The target was an FeS cluster biogenesis domain-containing protein from Listeria.

Target sequence: MRIEVSKEAAEKILNKKPDGAKLILNLNDGAGKFSDLAGSCSLDLAFDLVFVDSDEDLHEYTAEVDSDIGTFYMKPYSLDYLDQENHLRVSSMGMLVLSGTYSGIISGNVPVKDKTTMTKH

Starting nanobody, numbered sequentially along the chain: QVQLQESGGGLVQAGGSLRLSCAAAGRTFSINAMGWFRQAPGKEREFVGTMSFTRDTLYYADSVKGRFIISRDNAKNTVYLQMNSLKPEDTAVYYCAAFTYDTEQGRLRIYWGQGTQVTVSS

Nothing was tested in the lab, so all structures and binding effects here are a model's predictions.

The first design mutated Ser52 to Asp and Arg55 to Ser in the binder's CDR2. Ser52 had hydrogen-bonded to target Asp80, while Arg55 had formed a salt bridge with it and bonded to the backbone of target Asp80 and Leu82. The predicted verdict on binding was strongly unfavorable. No reliable binding pose emerged, plausibly because the pair removed a positive charge and added a negative one beside an acidic residue.

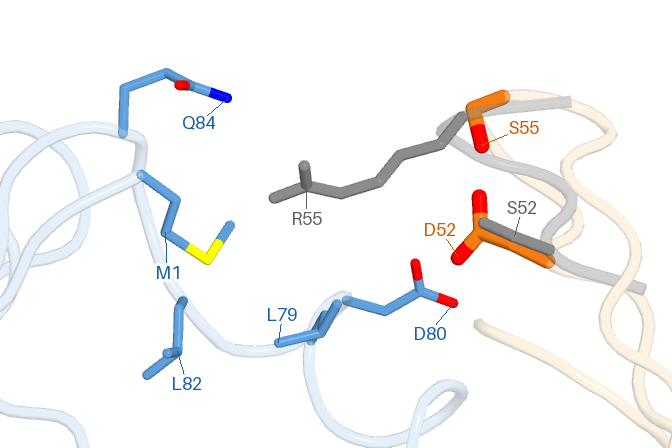
Ser52 to Asp and Arg55 to Ser near target Asp80 and Leu82, with old side chains in gray, new ones in orange and target residues in blue. Dashes in these pictures mark polar contacts in a single prediction; the text goes by what most predictions agree on, which may be fewer bonds.

The next design combined Arg55 to His with Tyr101 to Pro. Arg55 had engaged target Asp80, and Tyr101, in CDR3, had rested against target Tyr81 and bonded to the backbone of target Ile105. As a result of these mutations, computed affinity fell sharply. The model could not place the binder with confidence. Histidine is shorter than arginine and mostly uncharged, and proline lacks tyrosine's aromatic ring and hydroxyl, so either could have been responsible.

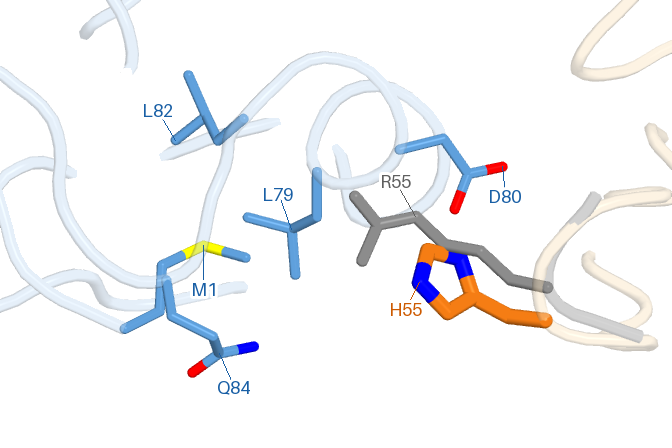
Arg55 to His beside target Leu79, Asp80 and Leu82.

Ser52 to Asp was then paired with Phe99 to Pro. Ser52 had bonded to target Asp80, and Phe99, in CDR3, had nestled among target Leu45, Tyr77 and Tyr81. Our model suggested that the pair severely hindered recognition of the target. It found no convincing complex. Charge repulsion, lost aromatic packing and a distorted CDR3 backbone were all possible causes.

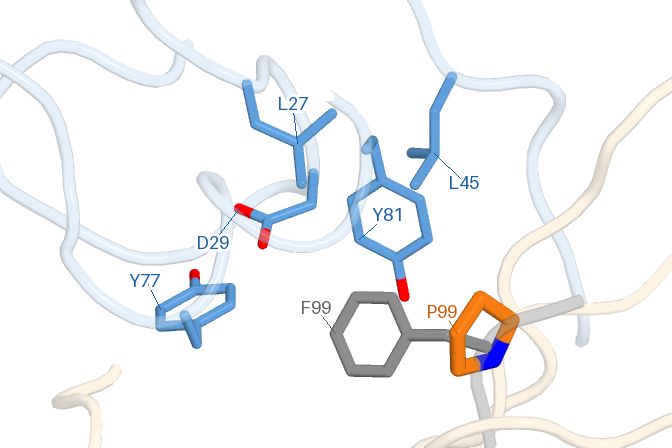
Phe99 to Pro, overlaid on the baseline pose, with target Leu45, Tyr77 and Tyr81.

Tyr59 to Ser changed a CDR2 residue that had lain against target Pro76 and Tyr77 and hydrogen-bonded to target Asp80. The design was rated as probably a much worse binder. Its position on the target became uncertain. Serine kept a hydroxyl, but was presumably too short to reach Asp80 or cover the surface beneath the ring.

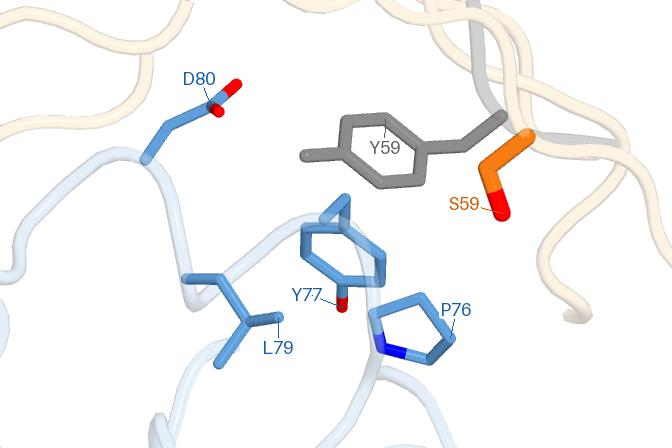
Tyr59 to Ser next to target Pro76, Tyr77 and Asp80.

Thr50 to Val altered a CDR2 residue that had only grazed target Tyr77. With this mutation, the binder was expected to bind about as strongly as before, and the baseline stayed unchanged. Valine made fuller contact with Tyr77, but a nonpolar side chain of similar size apparently added little.

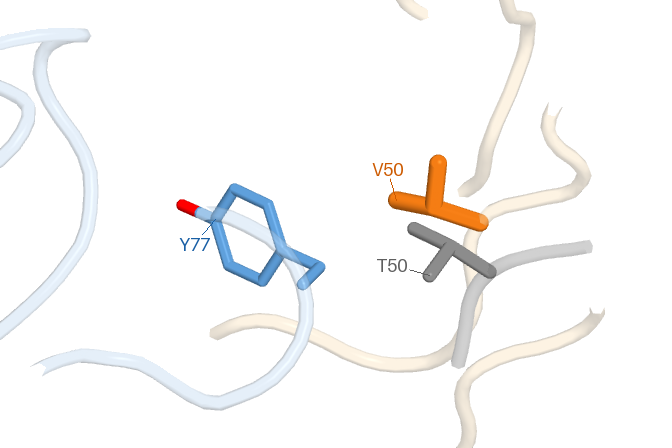
Thr50 to Val beside target Tyr77.

In CDR3, Arg109 to Ser came with Ile110 to Val. Arg109 had bonded to target Ser42, touched Leu43 and formed a salt bridge with Asp44. Ile110 had contacted target Leu43 and Leu45, sharing a backbone hydrogen bond with the former. Against the baseline, the pair was predicted to leave binding essentially unchanged, and it was not kept. Ser109 hydrogen-bonded to target Asp44, binder Arg107 gained contact with that same residue, and Val110 preserved isoleucine's contacts. The salt bridge therefore seemed replaceable.

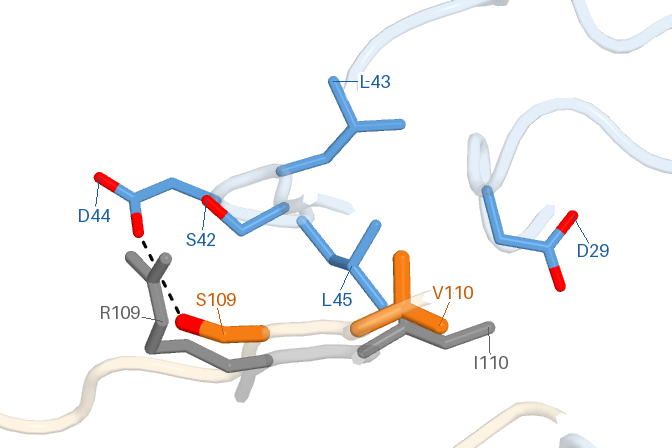
Arg109 to Ser and Ile110 to Val along target Ser42, Leu43, Asp44 and Leu45.

Ser52 to Asp was next made alone, replacing the hydroxyl that had bonded to target Asp80. The computed verdict was heavily unfavorable. No dependable pose was found, probably because two carboxylates now faced each other. This mutation was enough to account for both earlier results involving it, although that did not show its partners to be harmless.

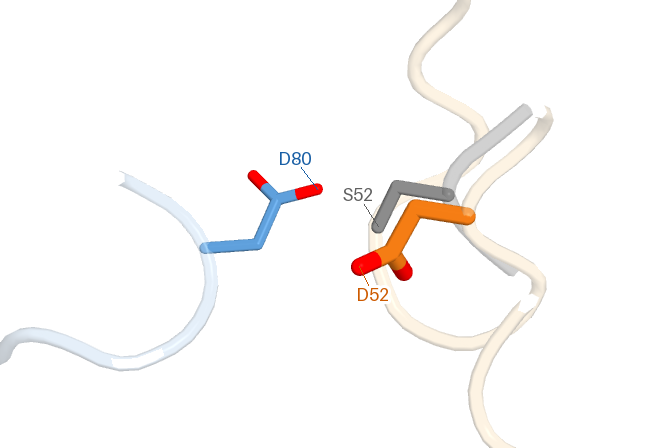
Ser52 to Asp opposite target Asp80.

Another design joined Ala33 to Lys, in CDR1, with Ser52 to Tyr. Ala33 had lightly brushed target Asp80 and Tyr81, and Ser52 had bonded to Asp80. Predicted affinity dropped steeply as a result. The model settled on no clear binding arrangement. Lysine might have complemented the aspartate's charge, but two large side chains in place of small ones likely crowded the site.

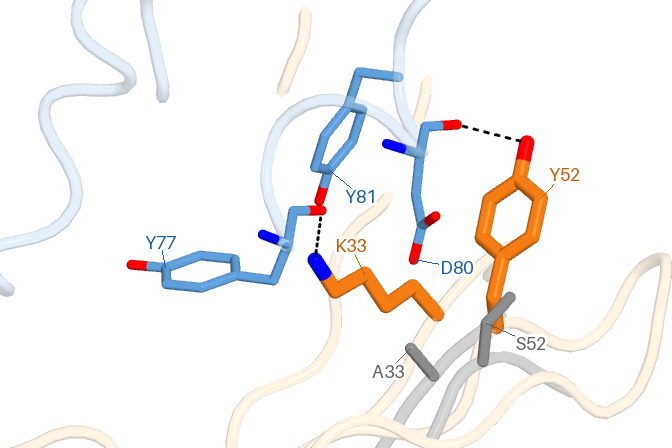
Ala33 to Lys and Ser52 to Tyr around target Tyr77, Asp80 and Tyr81.

Phe99 to Tyr was combined with Ile110 to Val. Phe99 had touched target Leu45, Tyr77 and Tyr81, and Ile110 had lain along target Leu43 and Leu45. Our model suggested that the pair enhanced recognition, and this design became the baseline. Tyr99 retained the ring's contacts and added a hydrogen bond to target Asp29, which Val110 also touched. In the binder's framework, Trp112 bonded to the Asp29 backbone and Glu44 met target Lys33. The new hydroxyl was the likelier cause, since Val110 had appeared in a neutral design, but neither mutation was tested alone.

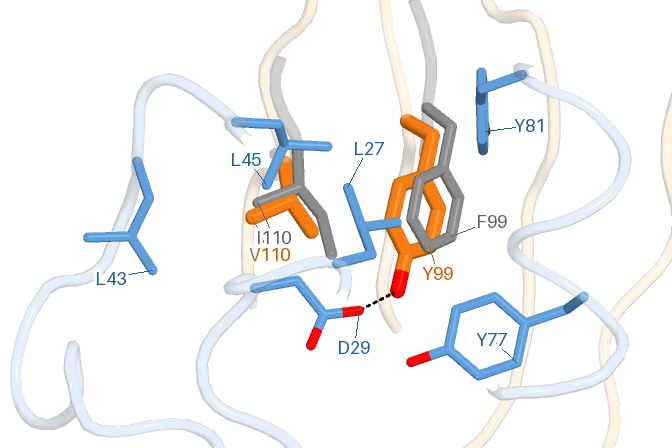
Phe99 to Tyr and Ile110 to Val with target Asp29, Leu43, Leu45, Tyr77 and Tyr81.

On that baseline, Ser52 to Tyr was tried with Tyr59 to Lys. Both old residues had hydrogen-bonded to target Asp80, and Tyr59 had also covered target Pro76 and Tyr77. The prediction marked this as probably a far poorer binder. It gave no trustworthy pose, so crowding at position 52 and the loss of the ring at 59 remained only plausible explanations.

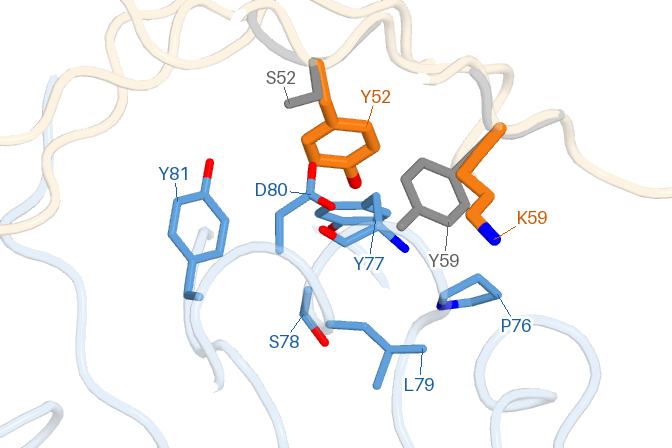
Ser52 to Tyr and Tyr59 to Lys, overlaid on the baseline pose, near target Pro76, Tyr77 and Asp80.

Arg109 to Gly removed the side chain that had bonded to target Ser42, touched Leu43 and paired with Asp44. So mutated, the binder was expected to bind more strongly, and the change was carried forward. Glycine itself made little contact, but its neighbors shifted. Binder Val110 moved its backbone hydrogen bond from target Leu43 to Ser42, and binder Tyr111 exchanged target Ser42 for Cys41. Farther away, binder Thr57 gained a bond to target Asp80. Glycine's flexibility may have allowed the two backbones to pair more comfortably.

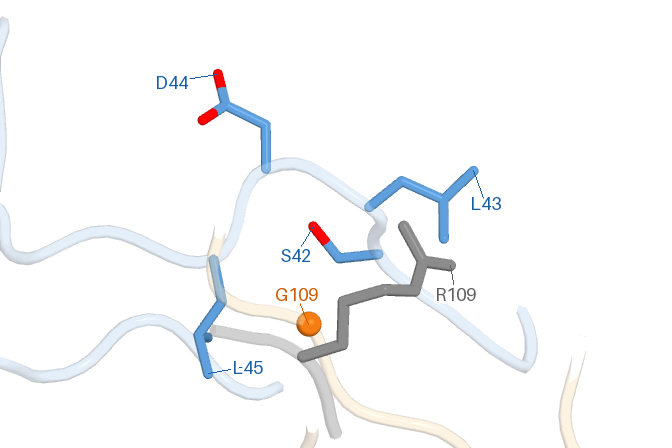
Arg109 to Gly beside target Ser42, Leu43, Asp44 and Leu45.

Tyr99 to Met was then made together with Val110 to Ile. Both old residues had contacted target Asp29 and Leu45, with Tyr99 bonding to Asp29 and the Val110 backbone to target Ser42. Against the baseline, the result was predicted to be a much poorer binder. Ile110 kept valine's contacts, whereas Met99 lay against target Tyr77 and Tyr81 with no bond to Asp29. Binder Phe47 also lost its backbone bond to target Glu60, and new bonds around target Asp80 did not compensate. Losing tyrosine seemed the main cost, though it was not isolated.

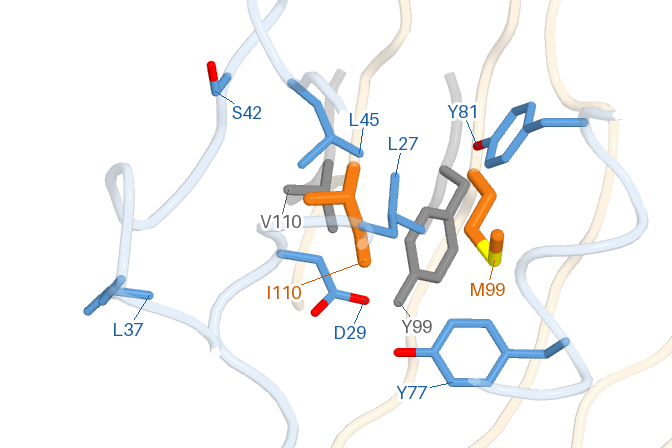
Tyr99 to Met and Val110 to Ile among target Asp29, Ser42, Leu45, Tyr77 and Tyr81.

The following design carried Asn32 to Ser and Gly109 to Ser. Asn32, in CDR1, had made no consistent contact, and Gly109 had only skimmed target Ser42, Leu43 and Leu45. For this pair, the modelled verdict was very unfavorable. Ser109 bonded to target Asp44, binder Val110 returned its backbone bond to target Leu43, and binder Tyr111 lost target Cys41 and Leu43. Serine, like arginine, thus went with the earlier backbone pairing, suggesting that the newer one needed glycine. A contribution from position 32 could not be excluded.

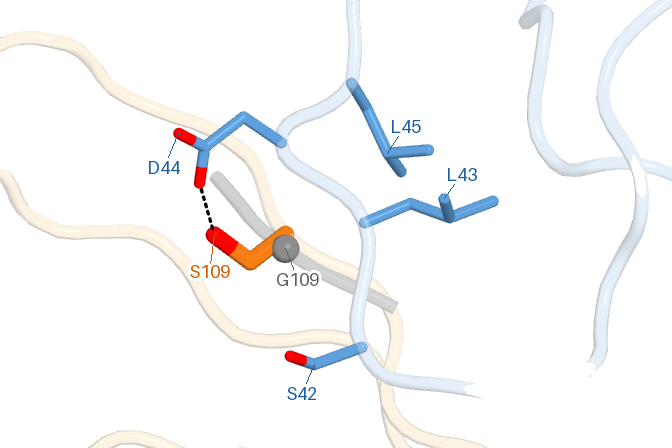
Gly109 to Ser near target Ser42, Leu43 and Asp44.

Tyr111 to Phe took the hydroxyl from a CDR3 ring that had rested on target Cys41 and Leu43. Computed affinity held roughly steady after the mutation, and the baseline kept tyrosine. Phenylalanine made the same contacts, and binder Phe29 gained one with target Leu43. The hydroxyl appeared to matter little here.

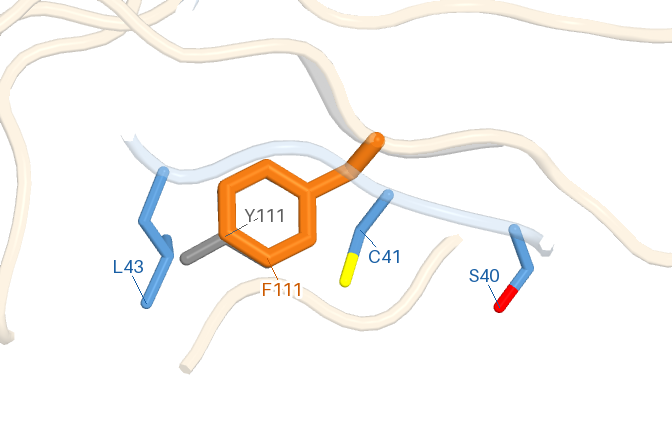
Tyr111 to Phe against target Cys41 and Leu43.

Ala33 to Met was paired with Leu108 to Asn. Ala33 had no lasting contact in this baseline, while Leu108, in CDR3, had touched target Leu45 and Tyr81 and shared a backbone bond with Leu45. Our model suggested that the pair improved recognition, and both mutations were kept. Met33 reached target Tyr77 and Asp80. Asn108 retained the backbone bond and the Tyr81 contact, and added a hydrogen bond to the backbone of target Ile106. Target Asp80 gained a bond from binder Ser52 while losing those from Thr57 and Tyr59. The added packing, the new polar contact or both could have explained the gain.

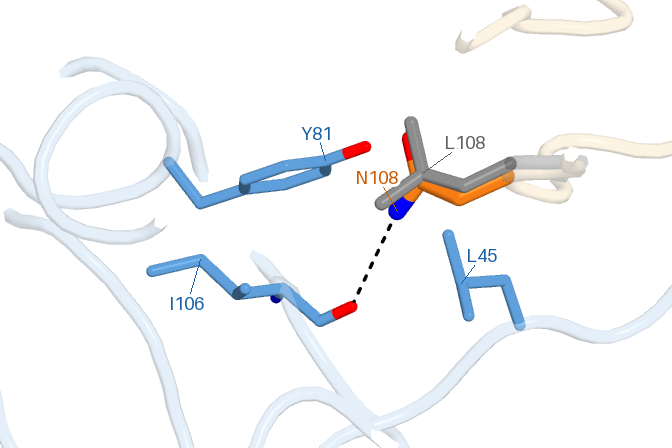
Leu108 to Asn with target Leu45, Tyr81 and Ile106.

That design was the best overall and was predicted to bind far better than the starting nanobody. It carried Ala33 to Met, Phe99 to Tyr, Leu108 to Asn, Arg109 to Gly and Ile110 to Val.

Final sequence: QVQLQESGGGLVQAGGSLRLSCAAAGRTFSINMMGWFRQAPGKEREFVGTMSFTRDTLYYADSVKGRFIISRDNAKNTVYLQMNSLKPEDTAVYYCAAYTYDTEQGRNGVYWGQGTQVTVSS

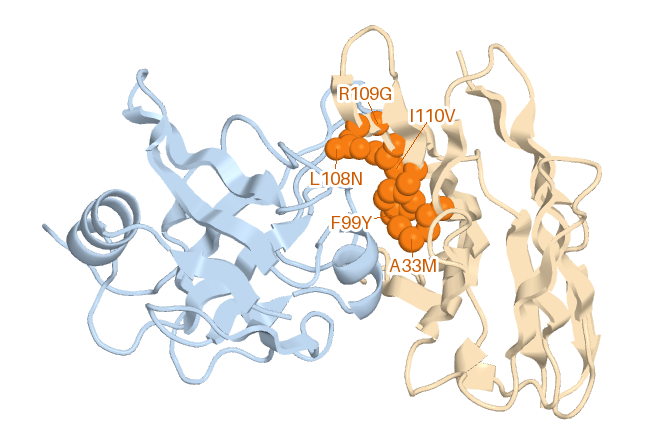
The final complex, with the target in pale blue, the binder in pale orange and side chains that differ from the start as orange spheres.

The predictions favored a binder that held two parts of this target. At the target's helix around Tyr77 and Asp80, they favored a small hydrogen-bond donor at binder position 52, a long positive side chain at 55 and an aromatic ring at 59, with room for a flexible methionine at 33. At target Asp29 and the loop from Ser40 to Leu45, they favored tyrosine at binder position 99, glycine at 109 and an aromatic ring at 111, with Asn108, Val110 and Trp112 pairing backbone to backbone with the loop. Binder framework residues Phe37 and Phe47 added packing against target Tyr77. The preferences at 33, 55, 99, 108 and 110 rested on paired mutations only.

The clearest things to avoid were a negative charge at 52 and a short side chain at 59. Designs with tyrosine at 52, a replacement for Arg55, proline at 99 or 101, methionine at 99 or serine in place of Gly109 were also predicted to bind much more weakly, though each carried a second mutation.